The target is the ribonuclease P protein component from Actinomycetes: MLPAGARLTSSESFRRCVREGRRAGSRTLVLHLCEPGHPDGDERPAQVGFVVGRAVGGAVVRNRARRRLRHLVRERLAELPAGSTLVVRALATAGEASYDELRADLARCLERVVPPATRPASRAGEPVTS

The starting design is a 68-residue minibinder: SAEEEAERQKERLRDYIRERAGSGADFDEDLAYFYVDRFKDSPERDESFSDEDVLALGDEAIDELKAE

Co-folded model of the target and the binder:
């Protein structure tokens, strides 16, 4: 389960993220990631929303897919930029996908949408210049 | 009755979705499914309905909103 502060709540943020965010697709998932665009937004945790529609399957299948995706994203919340918005959309294939396949697709999509500057390794050894 | 309670829950869910994802030509179906998930964790959800029941009511509500 995602912490309450990490759950996306705004239609405007959702629409902006889908329209203007960085997009990455895979066999089972599409991700959209957008940064807040406002200086004050950097002070809040990343927020995540999930789209798991009827194309994924019946109610049981959709609930399982959503639980798996919440768990996978929960484990990687620290990789998201502060103040960012992430929308995770499950594709029809997500309903039949294995947990390992969902994990691999999520990881691949995150690598494509998260800027390299937010990774811990980017801080190693480089002097800072003004 | 159970049938009356289900209709009341569906009406509440339909209104929740309409206010946030629109209806008819302005309807955003992806956003609607996002909000069905939000509704499940909201105080407007009647705890007597299972997650499966709420998703089924959500499908019905979405079909109705698309047809407006």
């Amino acid at each position: 389960m995602l912490p309450a502060g990490a759950r996306l709540t705004s239609s405007e943020s959702f629409r902006r993220c889908v329209r203007e965010g960085r997009r990455a697709g895979s066999r089972t998932l599409v991700l959209h990631l957008c940064e807040p665009g406002h200086p004050d937004g950097d002070e809040r945790p990343a927020q995540v929303g999930f789209v798991v529609g009827r194309a994924v399957g019946g109610a049981v299948v959709r609930n399982r897919a959503r639980r798996r995706l919440r768990h996978l994203v929960r484990e990687r919340l620290a990789e998201l930029p502060a103040g960012s918005t992430l929308v995770v959309r499950a594709l029809a294939t997500a309903g039949e996908a294995s947990y390992d396949e969902l994990r691999a697709d999520l990881a691949r999509c995150l690598e494509r949408v998260v800027p390299p500057a937010t990774r811990p390794a980017s801080r190693a050894g480089e002097p800072v210049t003004s | 009755s159970a049938e009356e309670e289900a209709e009341r829950q569906k009406e509440r869910l339909r209104d929740y979705i309409r206010e946030r994802a629109g209806s008819g030509a302005d309807f955003d179906e992806d956003l609607a499914y996002f909000y069905v998930d939000r509704f499940k964790d909201s105080p407007e959800r009647d705890e007597s309905f299972s997650d499966e029941d709420v998703l089924a009511l959500g499908d019905e509500a979405i079909d109705e909103l698309k047809a407006e």

The target site combines helical residues (including S11, F14, R15, R54, A59, R62, N63, R66 and R70), strand residues (G49 to V51, and R89) and loops (including R7 to S10, V52 and G53). It is rich in arginine, with nonpolar patches in between. The binder meets it mainly with helices 2 and 3.

Every structure and binding outcome here is computed, and none is measured. Each mutant is made from the best design so far, the baseline, and compared with it. Mutations always refer to the binder.

Problem: Should Y33->M + D59->Q go into the affinity-maturation round?

Solution: No; the pair is predicted to undermine binding severely. In the baseline, Y33 on helix 2 lies against target G53 and R54 and hydrogen-bonds to R54, while D59 on helix 3 forms salt bridges with target R54 and R62. Methionine lacks the ring and hydroxyl, and glutamine lacks the charge. The mutant has no reliable pose, and either change could be responsible.

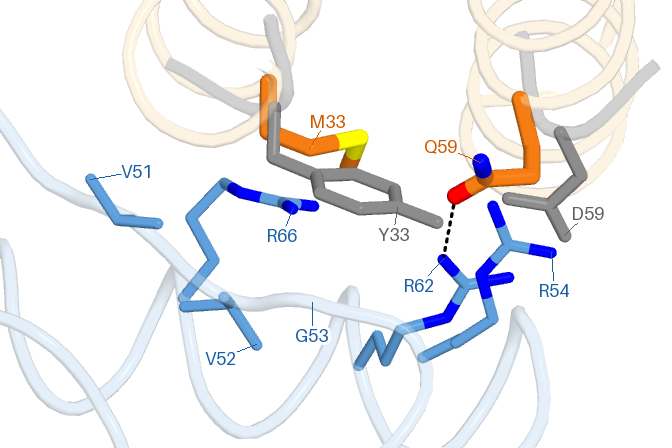
Y33->M + D59->Q near target G53, R54 and R62, with old side chains gray, new ones orange and target residues blue. Throughout, dashed lines are the polar contacts of just the one model drawn; only those that persist from model to model count as bonds in the text.

Problem: Tighter or looser binding after D41->E + A56->E?

Solution: Tighter, by prediction, so this becomes the baseline. On helix 2, D41 pairs with target R7; the longer glutamate reaches both R7 and R70. On helix 3, E56 grazes target A59, where alanine had no steady contact, and binder E52 gains a hydrogen bond to target N63. The extra salt bridge is a plausible cause, though neither mutation is tested alone.

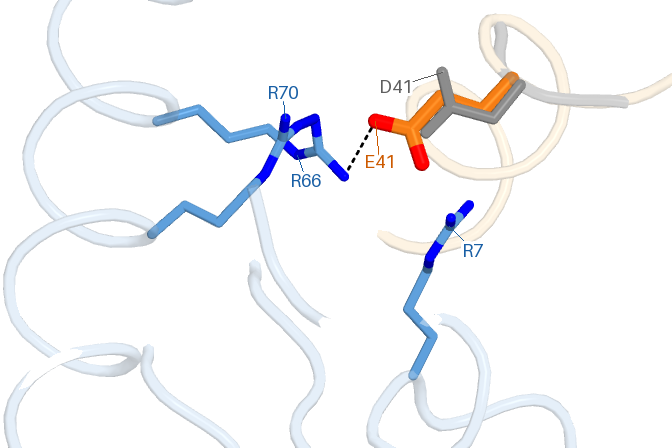
D41->E with target R7, R66 and R70.

Problem: Would R20->V disrupt binding to the target?

Solution: Yes, predicted binding is weaker, and the baseline stays. This helix 1 position hydrogen-bonds through its backbone to target R15, and valine keeps that bond. Elsewhere, binder Y35 loses a hydrogen bond to target S11 and gains one to the T9 backbone. These contacts do not clearly explain the decline.

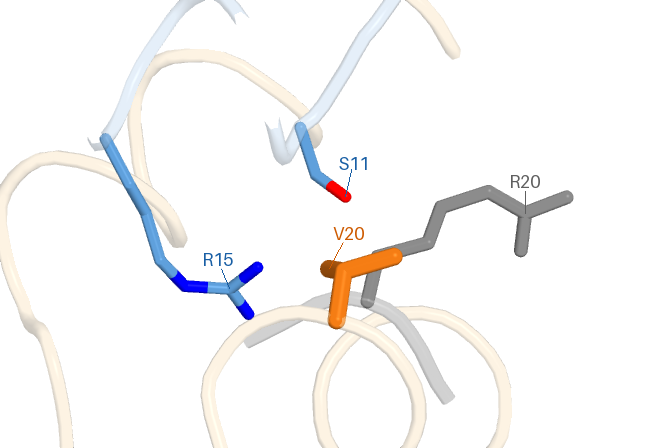
R20->V with target S11 and R15.

Problem: In what direction, if any, would E56->Q + D59->L move binding?

Solution: Sharply downward, in the model. Q56 loses the light touch on target A59. L59 still rests against target R54 but cannot form aspartate's salt bridges to R54 and R62, and binder Y33 loses its hydrogen bond to R54. Removing two acids near arginines probably accounts for the drop.

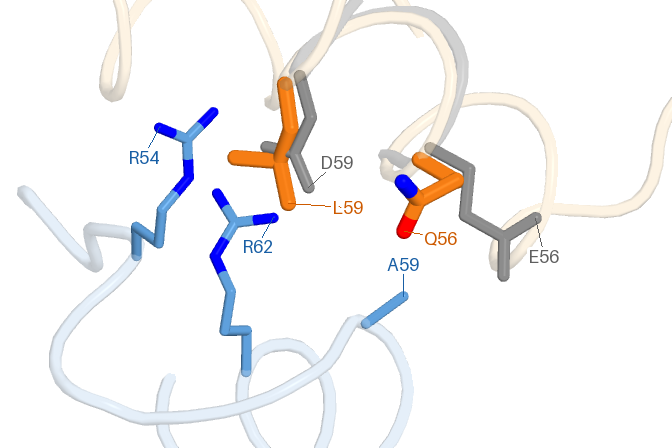
E56->Q + D59->L with target R54, A59 and R62.

Problem: Is binding gained or reduced with F34->V + E41->L + L55->Q + E56->S?

Solution: Greatly reduced, the prediction says, and no dependable pose remains. F34 on helix 2 normally nestles against target L8, F14 and G49, a space valine is probably too small to fill. E41->L removes the charge that pairs with target R7 and R70, while the helix 3 mutations alter both residues touching target A59. The blame cannot be apportioned.

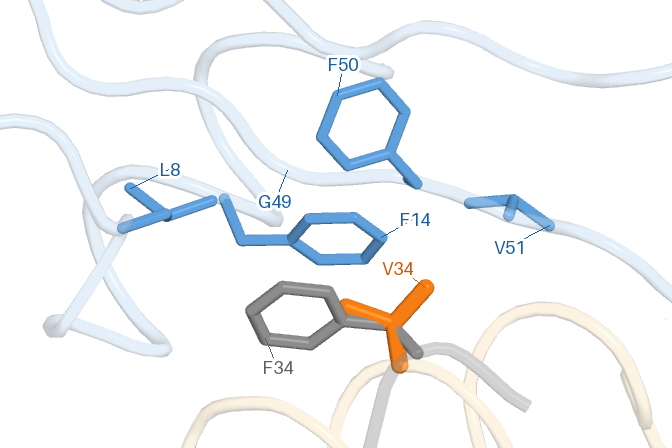
F34->V with target L8, F14 and G49.

Problem: True or false: K40->M would outperform the baseline.

Solution: True; it is predicted to bind better and becomes the baseline. K40 on helix 2 hydrogen-bonds to target N63 but holds a positive charge close to target R66. Methionine gives up that bond and packs against R66, while binder D37 gains a salt bridge to target R70. Replacing repulsion with neutral packing likely outweighs the lost bond.

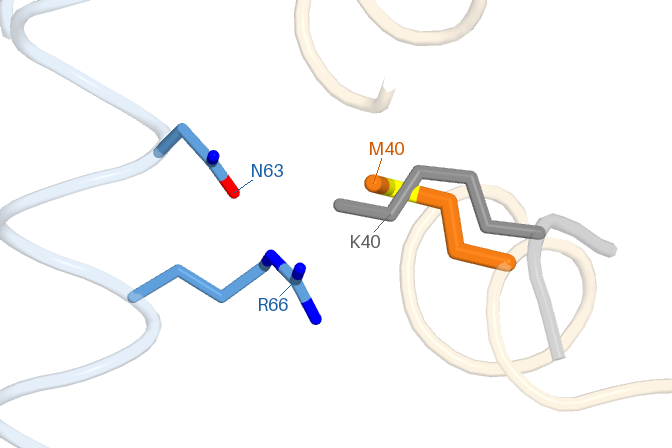
K40->M with target N63 and R66.

Problem: Should A25->P + F27->L + Y35->N + D53->E go into the affinity-maturation round?

Solution: Yes; the set is predicted to boost binding, and all four carry forward. Loop positions 25 and 27 and helix 3 position 53 have no steady target contact before or after. On helix 2, N35 keeps a hydrogen bond to target S11 but drops tyrosine's bonds to the target backbone. Binder F34 adds contact with target T9, and E29 gains a salt bridge to target R54 as D59 loses its own. The interface may be settling differently, but no single mutation can take the credit.

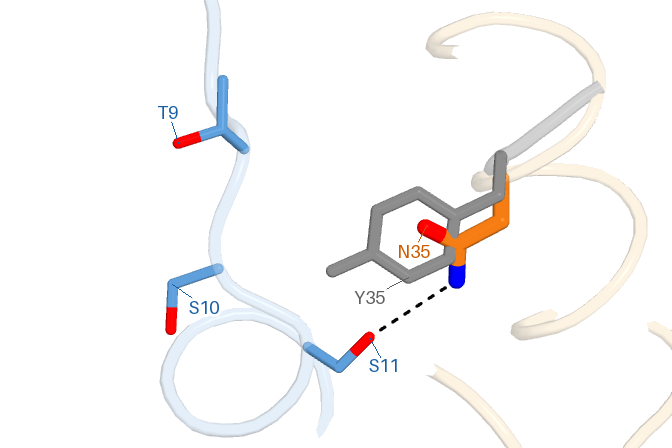
Y35->N with target T9, S10 and S11.

Problem: Tighter or looser binding after Y33->D?

Solution: Much looser, as modelled, with no trustworthy pose. An acid near target R54 sounds attractive, but tyrosine both hydrogen-bonds to R54 and covers target G53. Glycine has no side chain, so a flat ring can lie close against it. The short, charged aspartate probably replaces that packing poorly.

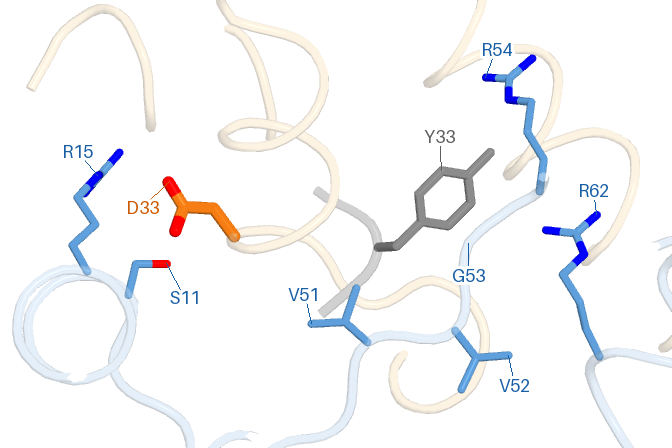
Y33->D laid onto the baseline's pose, with target residues including V52, G53 and R54.

Problem: Would E56->F disrupt binding to the target?

Solution: Yes, computed binding falls. E56 packs against target A59, whereas the bulkier phenylalanine only brushes it. Binder D59 regains its salt bridge to target R54, yet that does not rescue the mutant. The ring seems to add little packing while costing a negative charge beside a positive surface.

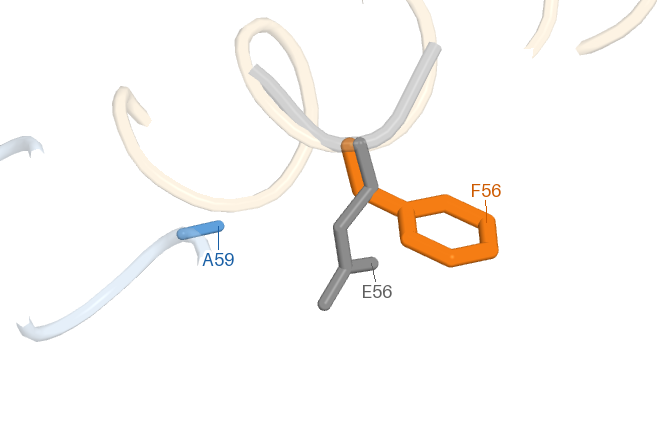
E56->F with target A59.

Problem: In what direction, if any, would R38->I move binding?

Solution: No direction; predicted binding stays about level, and the baseline is kept. R38 on helix 2 hydrogen-bonds to the target L8 backbone and touches T9, but sits near the like charge of target R7. Isoleucine keeps only the T9 contact. The lost bond and the relieved repulsion may cancel.

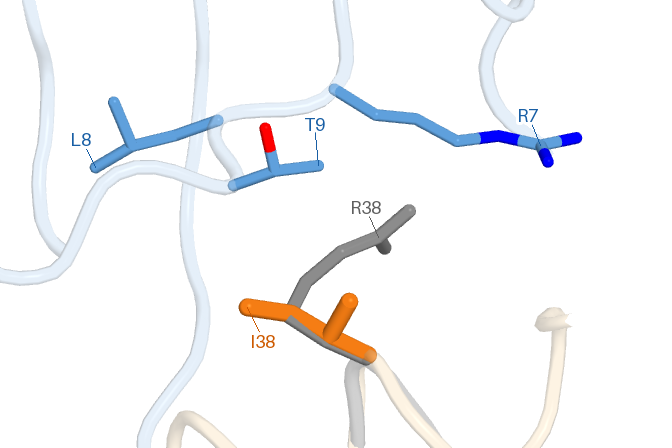
R38->I with target R7, L8 and T9.

Problem: Is binding gained or reduced with Y33->E?

Solution: Heavily reduced, by prediction, and the model finds no convincing pose. Glutamate reaches farther than aspartate, yet it also lacks the ring that lies on target G53. Two single mutants now suggest that charge alone cannot replace tyrosine's packing and its hydrogen bond to target R54.

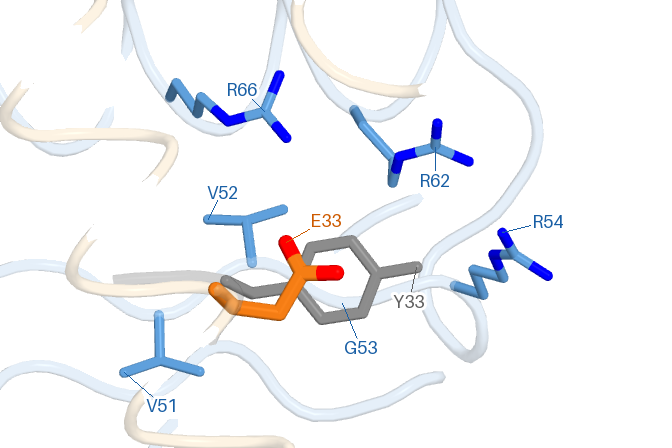
Y33->E with target residues including G53, R54 and R62.

Problem: True or false: L31->F + E41->R + E52->F + I62->L would outperform the baseline.

Solution: False; it is predicted to underperform badly, with no settled pose. L31 on helix 2 fits against target S11, F14 and R15, where a ring may be crowded. E41->R puts a positive charge where an acid paired with target R7 and R70. On helix 3, E52->F removes a side chain able to hydrogen-bond to target N63, while I62 has only a faint contact with target R54 to lose. Charge reversal is an obvious suspect, but it is not isolated.

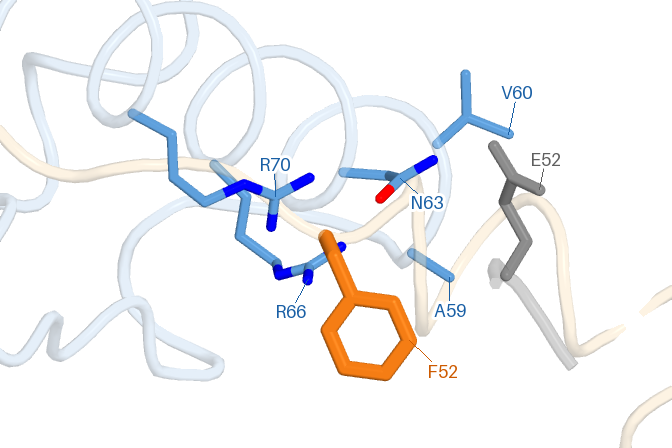
E52->F laid onto the baseline's pose, with target residues including A59, V60 and N63.

Problem: Should R38->Y + D63->L go into the affinity-maturation round?

Solution: No; predicted binding drops steeply and the pose becomes uncertain. D63 on helix 3 forms a salt bridge with target R54, which leucine cannot do. Since position 38 tolerates isoleucine, suspicion leans toward the lost acid, although tyrosine could fit poorly beside target R7 to T9.

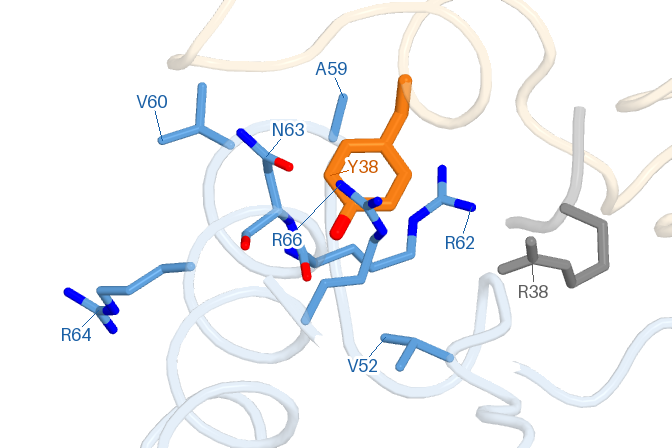
R38->Y laid onto the baseline's pose, with target residues including R62, N63 and R66.

Problem: Tighter or looser binding after E29->N + D51->S + E56->W + D63->W?

Solution: Far looser, in the prediction, with no credible pose. Four acids disappear together. E29 on helix 2 and D63 both pair with target R54, D51 on helix 3 engages target N63 and R66, and E56 rests on target A59. Lost charge pairing probably matters, and two large tryptophans may add crowding.

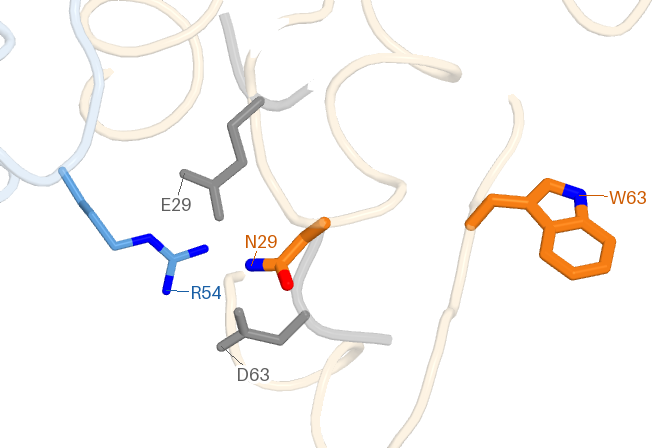
E29->N + D63->W laid onto the baseline's pose, with target R54.

Problem: Would E29->L + R38->S disrupt binding to the target?

Solution: No, modelled binding looks undisturbed, and the baseline stands. L29 loses the salt bridge to target R54, and S38 only skims target R7, L8 and T9. Binder D59 picks up contacts with R54, perhaps compensating, while E41 switches from target R7 to R66. Neither original side chain appears essential.

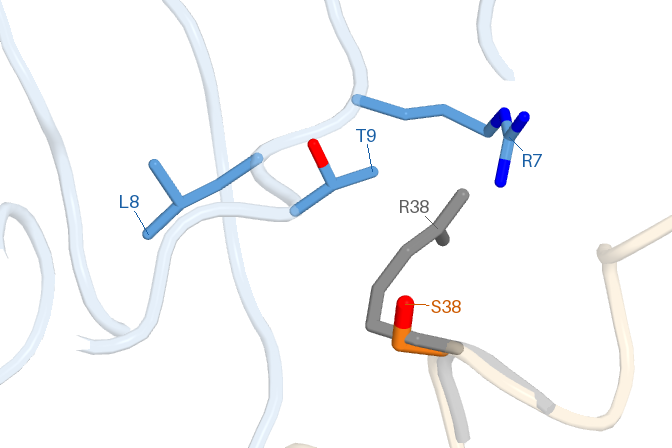
R38->S with target R7, L8 and T9.

Problem: In what direction, if any, would D30->F + Y33->D + F34->R + D63->E move binding?

Solution: Downward, by prediction. On helix 2, F30 trades a salt bridge to target R89 for broader packing on target F14, V18, V51 and R89. R34 hydrogen-bonds to the target backbone at L8 and F50 but gives up phenylalanine's packing on L8, T9 and G49. D33 forms a salt bridge with target R54, while E63 loses one, and several contacts with target S11 vanish. Unlike Y33->D alone, this mutant keeps a pose, so the other changes seem to compensate in part.

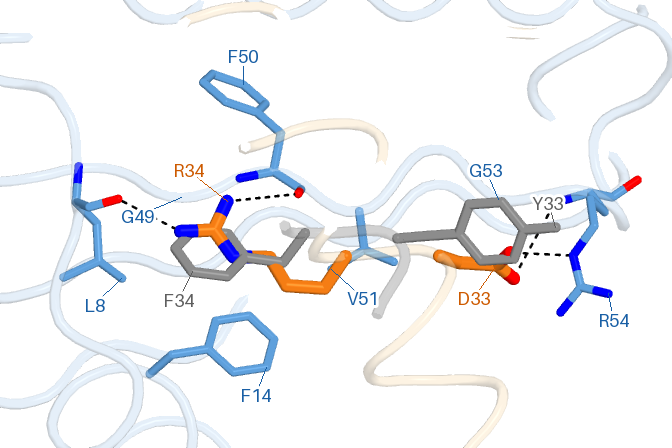
Y33->D + F34->R with target residues including L8, F14, F50, G53 and R54.

Problem: Is binding gained or reduced with L55->P?

Solution: Drastically reduced, as computed, with no reliable pose. L55 lies against target A59, R62 and N63. Proline offers less surface and lacks the backbone NH that a helix needs, so it probably both removes packing and distorts helix 3.

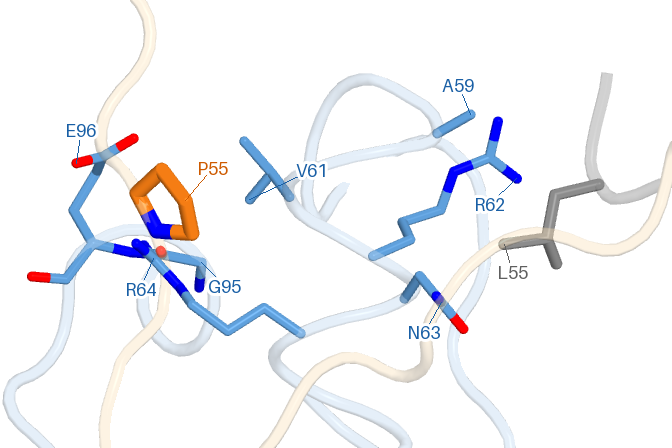
L55->P laid onto the baseline's pose, with target residues including A59, R62 and N63.

Problem: True or false: R20->E + Y33->F + E56->Y + D59->W would outperform the baseline.

Solution: False; it is predicted to fall far short. E20 hydrogen-bonds to target S11 and R15. F33 still covers target G53 but has no hydroxyl for R54, Y56 scarcely reaches target A59, and W59 exchanges the salt bridge to target R62 for packing on G58 and R62. Aromatic bulk seems a poor substitute for these polar bonds, though their separate costs are unknown.

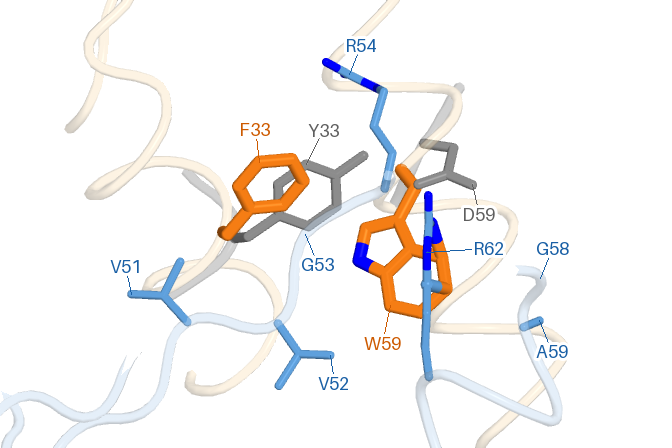
Y33->F + D59->W with target residues including G53, R54, G58 and R62.

The best design carries A25->P + F27->L + Y35->N + K40->M + D41->E + D53->E + A56->E. It has a confidently modelled interface and is predicted to bind far better than the start.

Its sequence is: SAEEEAERQKERLRDYIRERAGSGPDLDEDLAYFNVDRFMESPERDESFSDEEVLELGDEAIDELKAE

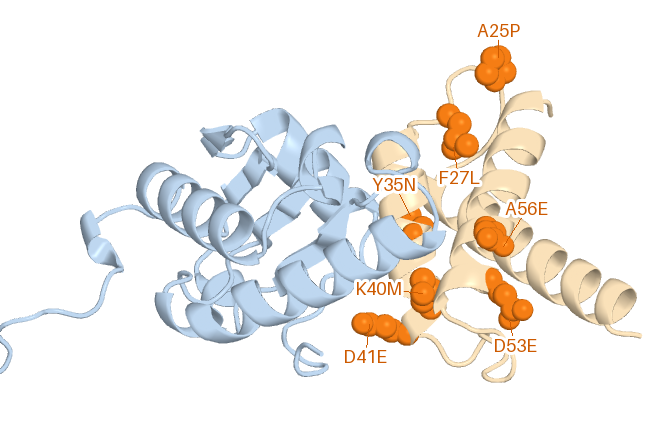
The final complex, with the target pale blue, the binder pale orange and side chains that differ from the start as orange spheres.

What does this target want from a binder? The predictions favor close packing surrounded by acids. The best-supported choice is tyrosine at binder position 33, covering target G53 and hydrogen-bonding to R54. Nonpolar L31 and F34 cover the patch around target F14, and L55 sits on target A59, although L31 and F34 are only ever changed alongside other residues.

Around them, the models favor acids facing target arginines: D30 at R89, D37 at R66 and R70, E41 at R7 and R70, D51 at R66, D59 at R62 and D63 at R54. This evidence concerns the pattern more than any one pair. Binder E52 and N35 supply hydrogen bonds to target N63 and S11. Position 40 does better with neutral methionine than lysine beside target R66, while positions 29 and 38 allow some freedom.

The predictions argue against replacing Y33 with an acid, putting proline at 55, valine at 20 or phenylalanine at 56, and stripping several acids from the face that meets the target's arginines.